# Shaping a nanobody against a bacterial transporter

Our target is a transporter from Gammaproteobacteria, or possibly one domain of it: MLSLSYQHSQGDIIVDQSLPVTGVDSNIDYLQLSFQRTFDFAGRTTTFSAIQLASDGTTTGTIDGEEVSRRTVGLGDTTLRWAVNLMGAPAMDRKGFAAMRANPEPILGASLSITAPTGEYDEDRVINLGGNRWVAKPGVGLIYPLSARWLLESEISVAFFQDNDEFVGSTREQEPILNAQLHLIRRFDRGFWAALDANYYVGGRTHVDGLRNQDLQRNSRFGATVVYPLVPGHALRLSGSTGTVTESGGDYELFSLSWIHVF

Our starting binder is a nanobody of 119 residues: EVQLVESGGGVVQPGGSLRLSCAASGSILGLIAMAWYRQAPGKQRELVALILSDGRTNSADSVKGRFTISRVNAKDTVYLQMNSLRPEDTALYYCYMERLVGFRSVRYWGQGTLVTVSS

Modelled complex:
């Protein structure tokens, strides 16, 4: 499967509390290329994914009463993901697909995402496209069939961050972030489906040169997704999401339009 | 265009005290931090103590409990109070300042003031 996505984000982004910047606002366009391959490993369905992001965005803010602005264009960090079905999924052949569709069962899976510090980064700048650190995000997920046409999908994951030793002349450490997702999915005929999406994440408190910041994230996001089949092997995905900020998380709207090619 | 002027260095006996000062001339808009670094002969320059623009401070383990960084209310002058001085504290002490100009960090160094601890 190959996917090309356009995304637009508008609203607040996270800026480190140790920096004298207030009133931060961003408008960012993204282009994302994704590759995914599913295969059988020891009788279990396994998925490998590679994701590359590029962006063009403008960020504004205030420093000591003066407005400042920066446009940033370039490549973000590369993410690799592995997922394996632990229970409920047969081998991914035509018979396995047919059996699963006839007698849907819960699917339990495990995943690992690794984000490499491959994106554009300047240690003297506050606004960067890459994070300049490795991130590992293990997770577990459950797909629960409520009926022939309704699915409940959930995932819990924890992101772990390597230190960034090149953060405006300092070392920035970040505590793990707990992520939880819930998706209520309605399937229609021949690959058309829609979903309501909910996400929650908490954690990610930072330390800069050993000094603890007051930037614990606690954020909920809600959205909707529609996947519309175009022709055999091609689909269009539309999604939108919005969030709330409780402490120091981003509060932004996100729109996404994706072309999906299954081969 | 920001200049850092250090003073207060000198010769002192072990167990003695000194107070270093550093005054910034020019703009301090966008201040991130002020700090003291030191460099002993044949050694790498090392952080001694820092103070963030919001007043939070930290210091190196080797000087913790003996050295204290402080700042005037105008944020343009920092001090390093050095107590219980040891021969290994002998070094050239540098004032350091970091500020944001736009979304870019800009760093400034003083010329250094010599501290000698000898019996």
């Amino acid at each position: 499967m190959l996917s090309l996505s356009y995304q637009h984000s508008q609203g607040d982004i996270i800026v480190d509390q140790s920096l004298p910047v207030t009133g931060v606002d961003s408008n960012i366009d993204y282009l994302q290329l994704s590759f995914q391959r599913t295969f059988d490993f020891a009788g279990r369905t396994t998925t490998f994914s590679a994701i590359q992001l590029a962006s063009d965005g403008t960020t504004t803010g205030t420093i000591d009463g003066e407005e400042v602005s920066r446009r940033t264009v370039g490549l973000g960090d590369t993410t690799l993901r592995w997922a394996v079905n632990l229970m409920g999924a047969p081998a991914m052949d035509r018979k396995g697909f047919a059996a699963m569709r006839a007698n849907p069962e819960p699917i339990l899976g495990a995943s690992l995402s690794i984000t490499a510090p491959t994106g554009e980064y300047d240690e003297d700048r506050v606004i960067n496209l890459g994070g300049n650190r490795w991130v590992a995000k293990p997770g577990v997920g459950l797909i629960y069939p409520l009926s022939a046409r309704w699915l409940l999908e959930s995932e819990i994951s924890v992101a772990f961050f390597q230190d960034n030793d090149e953060f405006v002349g300092s070392t920035r450490e970040q505590e793990p972030i707990l992520n939880a997702q819930l998706h209520l999915i309605r399937r229609f005929d021949r690959g058309f489906w829609a979903a309501l999406d909910a996400n929650y994440y908490v954690g990610g408190r930072t330390h800069v040169d050993g000094l603890r910041n007051q930037d614990l994230q606690r954020n909920s996001r809600f959205g909707a997704t529609v996947v519309y089949p175009l022709v055999p092997g091609h689909a269009l995905r539309l999604s939108g999401s919005t969030g709330t900020v409780t402490e120091s998380g981003g509060d932004y709207e996100l729109f996404s339009l994706s072309w999906i090619h299954v081969f | 265009e920001v200049q850092l002027v250090e003073s207060g260095g000198g010769v002192v006996q072990p167990g003695g005290s000194l107070r270093l000062s550093c005054a910034a001339s020019g703009s301090i808009l966008g201040l991130i931090a002020m700090a003291w670094y030191r460099q002993a002969p044949g050694k790498q320059r090392e952080l001694v103590a820092l103070i963030l623009s919001d007043g939070r401070t930290n210091s190196a383990d080797s000087v913790k409990g003996r050295f204290t960084i402080s700042r005037v209310n105008a944020k343009d002058t920092v001090y390093l109070q050095m107590n219980s001085l040891r021969p290994e504290d002998t070094a050239l002490y540098y004032c350091y300042m970091e500020r944001l100009v736009g979304f870019r960090s800009v760093r400034y160094w003083g010329q250094g003031t010599l501290v000698t601890v000898s019996s």

We number sequentially along each chain, without an antibody numbering scheme. The site takes in the target's strands around T59 to R70, along with loops near P20, D124, V168 and L211. It mixes hydrophobic surface with several acidic side chains.

The structures and the changes in binding you will see all come from computation, and none is measured. Each candidate is built on the best design so far, the baseline, and compared with it.

## Around CDR1 and the tip of CDR3

We begin with G30L and T57S, and computed binding goes down sharply. The binder's G30, in CDR1, makes a backbone hydrogen bond to the target's D64, while T57, in CDR2, only grazes the target's L211. A side chain at 30 may crowd that close approach, but the candidate has no reliable pose, and we cannot separate the two mutations.

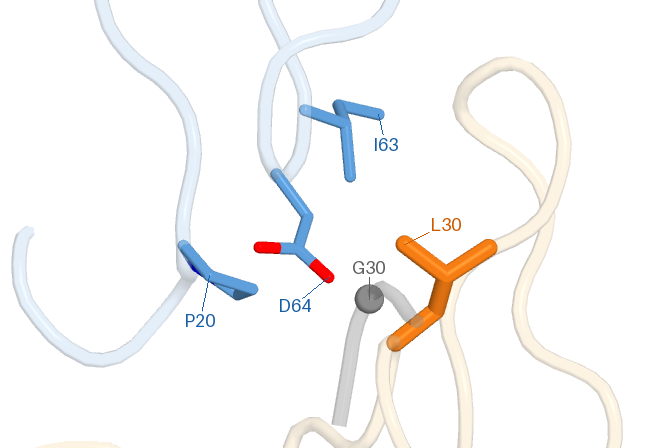
G30L beside the target's P20, I63 and D64, with the old side chain gray, the new one orange and target residues blue, as in all the close-ups. In every panel, a dashed line is a polar contact in that particular model; only those that persist from model to model count as bonds in the text.

Next come T57V and F103K, which the calculation strongly disfavors. The binder's F103, in CDR3, lies against the target's T59, T60, V68, S69, R70, V126 and I127, and its backbone hydrogen-bonds to that of V126. Lysine would replace the ring with a positive charge near R70. That seems the likelier culprit, though there is no dependable pose to inspect.

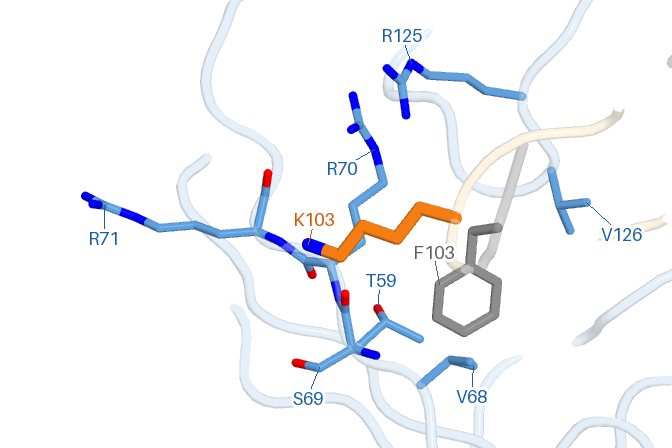
F103K, overlaid on the baseline pose, near the target's T59, V68, R70 and V126.

With L50M and L100R, the design is far less likely to bind, by the model, and its placement is uncertain. The binder's L50, in CDR2, rests on the target's D209, and L100, in CDR3, sits among the target's P20, I63 and V126. Those nonpolar neighbours offer arginine no countercharge, which could explain the loss.

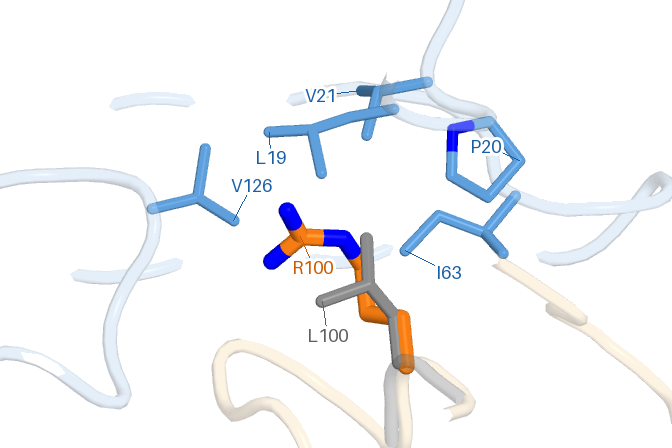
L100R, overlaid on the baseline pose, beside the target's P20, I63 and V126.

Now take G102S, F103Y and S105N, all in CDR3. The modelled interaction gets much weaker, and no clear pose emerges. In the baseline, G102 skims the target's I63 and V68, while S105 makes a backbone hydrogen bond with D124 and touches V168. Tyrosine adds only a hydroxyl at 103, yet with three mutations we cannot single it out.

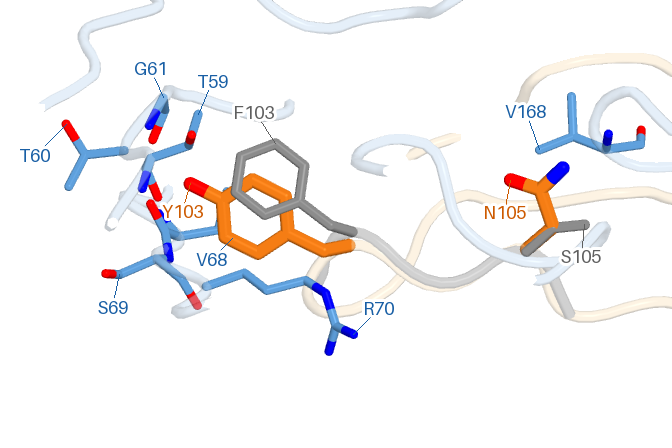
F103Y and S105N, overlaid on the baseline pose, with the target's T59, V68, R70 and V168.

For I32Y, R56N and F103L, predicted binding is greatly reduced, again without a trustworthy pose. The binder's I32, in CDR1, covers the target's L19 and P20. Its R56, in CDR2, hydrogen-bonds to N213 and the backbone of R212. Added bulk at 32, shorter reach at 56 and the missing ring at 103 could each contribute.

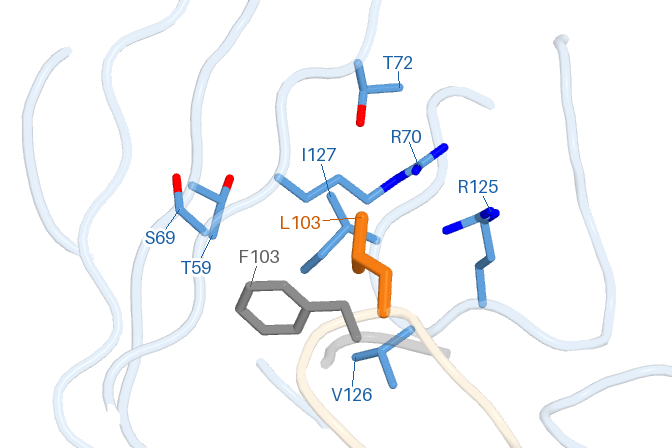
F103L, overlaid on the baseline pose, among the target's T59, R70, V126 and I127.

Then we have F103V alone, and computed binding falls steeply. The model cannot place this binder with confidence, and here a single mutation is responsible. Valine is hydrophobic too, so I infer that the pocket needs more than grease: probably the size and flat shape of phenylalanine.

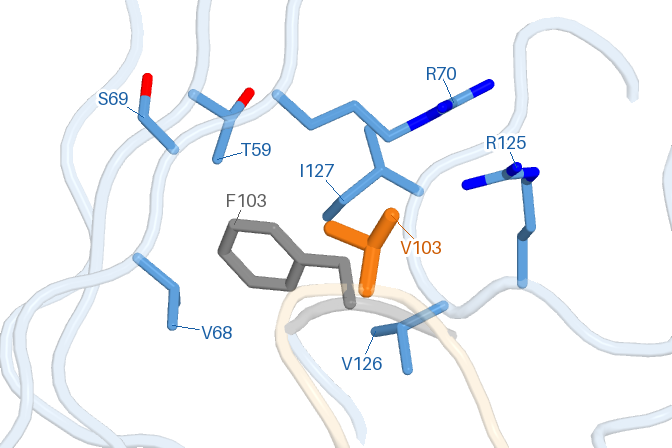
F103V, overlaid on the baseline pose, among the target's T59, V68, R70 and V126.

## The acidic patches

L50E with R107Y is heavily disfavored by the calculation and yields no convincing pose. Glutamate at 50 would bring a negative charge up to the target's D209. Tyrosine at 107, in CDR3, gives up a salt bridge to the target's D124. Either could hurt.

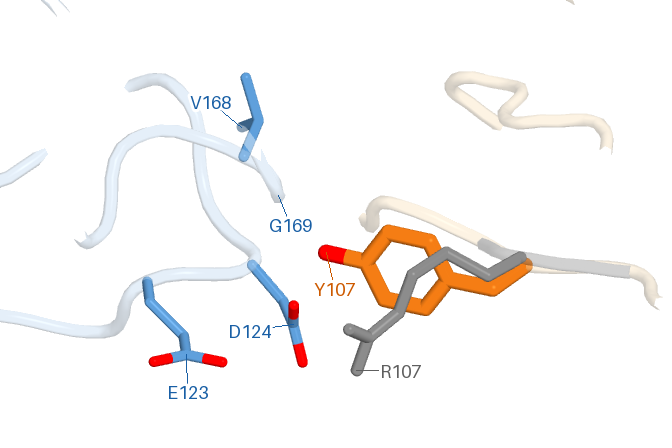
R107Y, overlaid on the baseline pose, near the target's E123 and D124.

With E98R, predicted binding is improved. The binder's E98, in CDR3, hardly reaches the target's V168 and G169. Arginine lies against both, hydrogen-bonds to S170 and the V168 backbone, and forms a salt bridge with D209. Elsewhere, the binder's R107 gains a salt bridge to E123, and R56 settles against L211. Reversing the charge near an aspartate plausibly drives the gain, and we carry R98 forward.

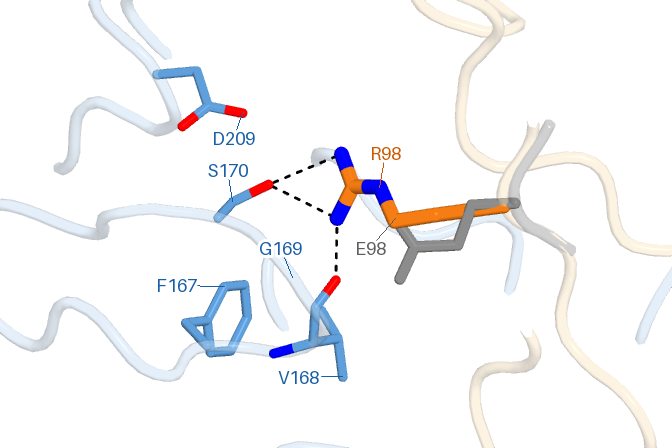
E98R with the target's V168, G169, S170 and D209.

We add L29Y, S53K and S105L, and the modelled interaction gets stronger. In CDR1, L29 touches just the target's D64, whereas the broader tyrosine also reaches I63 and E66. In CDR2, S53 has no steady partner, whereas lysine forms a salt bridge with D64. L105 keeps the serine's contacts with D124 and V168. Meanwhile, the binder's F103 trades T60 for V21, and R56 leaves L211. The three mutations share the credit, and all enter the baseline.

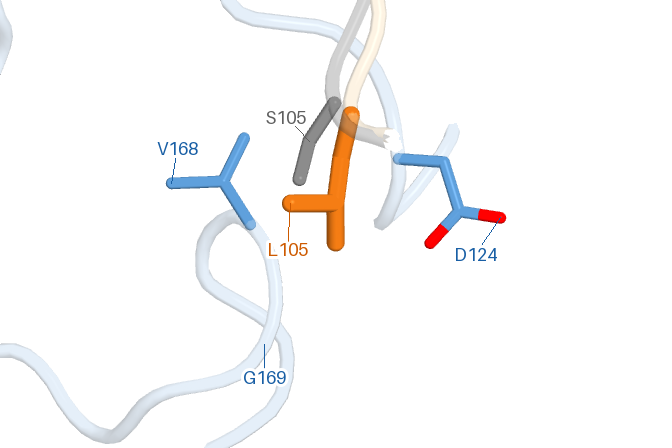
S105L beside the target's D124, V168 and G169.

L50K, L100F and R104S together send computed binding far down, leaving the pose unresolved. Lysine might seem suited to the target's D209, but phenylalanine may overfill the space by P20, I63 and V126. Serine also removes the salt bridge from the binder's R104, in CDR3, to the target's D122. We cannot tell which matters most.

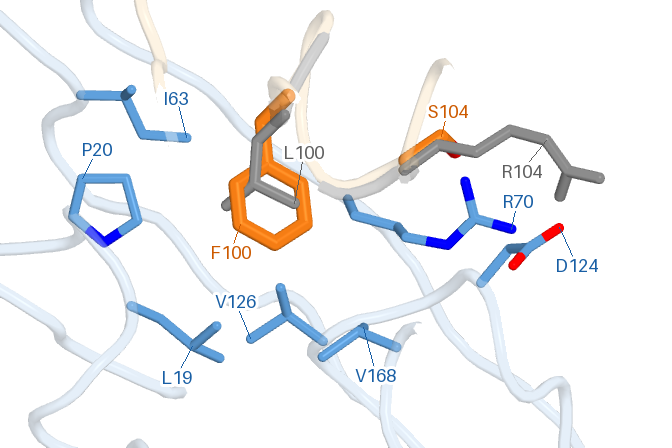
L100F and R104S, overlaid on the baseline pose, with the target's P20, I63, R70, D124 and V126.

## The D64 loop and the CDR3 pocket

The pair Y29F and N58A makes the design less likely to bind, by the model. F29 keeps the target's D64 and E66 but loses I63. In CDR2, A58 still touches L211 but cannot make asparagine's hydrogen bond to the D209 backbone. The binder's R98 picks up hydrogen bonds to G169 and S170, apparently without compensating, so the baseline stands.

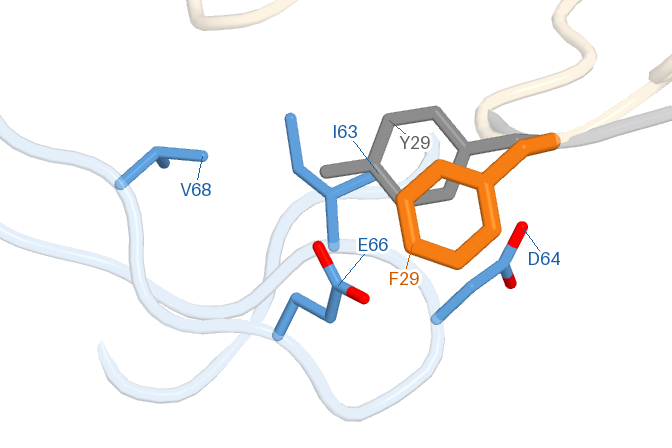
Y29F beside the target's I63, D64 and E66.

On its own, G102A reduces predicted binding. Alanine, like glycine, only brushes the target's I63 and V68. The binder's L50 loses D209, while R98 again bonds to G169 and S170. These contacts don't readily explain the drop; perhaps the loop needs glycine's backbone freedom.

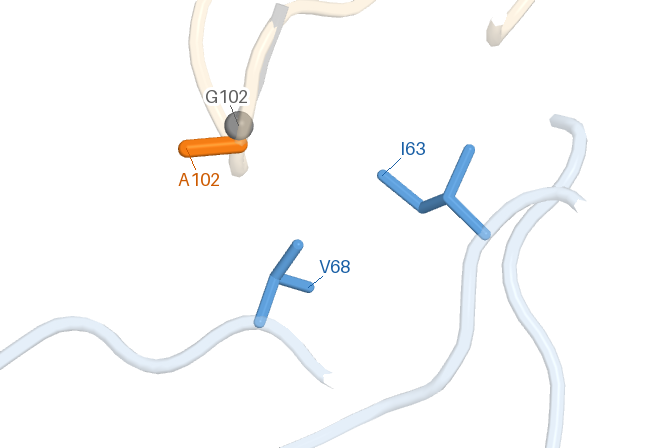
G102A next to the target's I63 and V68.

The calculation strongly disfavors G30W with F103W. Notice that W103 keeps the phenylalanine's contacts and adds the target's T60, G61 and I63. But W30 leans on D64 without the glycine's hydrogen bond. The binder's Y29 loses D64 and E66, and K53 loses its salt bridge to D64, although R99 gains one. Disruption around D64 may outweigh the extra packing, so we cannot judge W103 by itself.

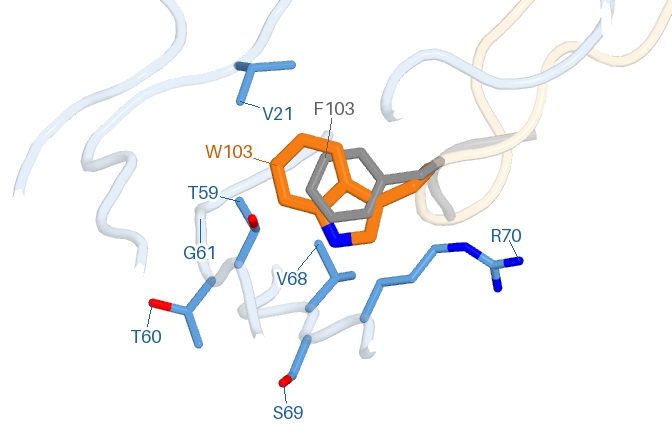
F103W among the target's V21, T59, T60, G61, V68 and R70.

## Beside L211 and R125

With L52T and R104N, computed binding goes up, and we keep both. In CDR2, threonine has far less contact with the target's L211 than leucine does, while the binder's R56 returns to it. N104 gives up the D122 salt bridge and only skirts R70, D124 and R125. It also removes a positive charge near the target's R125. Relieving that repulsion may help, though serine would do the same, and its candidate fares badly with different companion mutations.

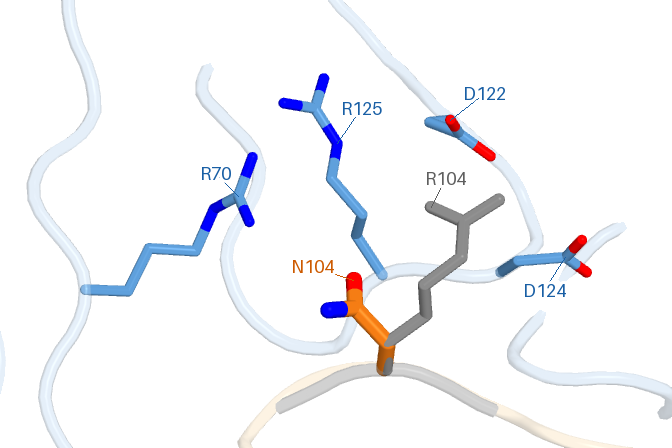
R104N near the target's R70, D122, D124 and R125.

## What this target wants

The best design carries L29Y, L52T, S53K, E98R, R104N and S105L. It has a confidently modelled interface and far better predicted binding than the start.

Here is its sequence: EVQLVESGGGVVQPGGSLRLSCAASGSIYGLIAMAWYRQAPGKQRELVALITKDGRTNSADSVKGRFTISRVNAKDTVYLQMNSLRPEDTALYYCYMRRLVGFNLVRYWGQGTLVTVSS

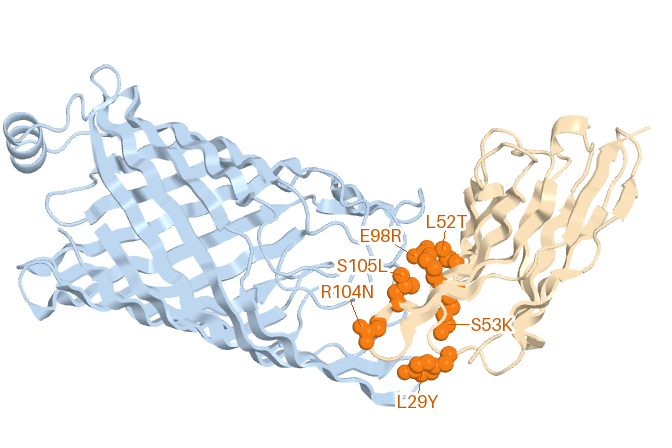
The final complex, with the target pale blue, the binder pale orange and the side chains that differ from the start as orange spheres.

The predictions favor a hydrophobic centre on the binder, with phenylalanine at 103 and leucines at 100 and 105, and with backbone hydrogen bonds to the target's V126 and D124. Around it, they favor positive charges facing the target's acids: R98 to D209, K53 to D64, and R107 to E123 and D124. At the edges, the binder's Y29 and I32 supply packing, while R56 and N58 supply hydrogen bonds.

The clearest things to avoid, by the calculation, are shrinking F103 to valine and adding even a methyl at G102. Evidence from combined mutations also cautions against bulk at G30 and against replacing L50 or L100. And at 104, near the target's R125, a small neutral amide appears acceptable even at the cost of a salt bridge.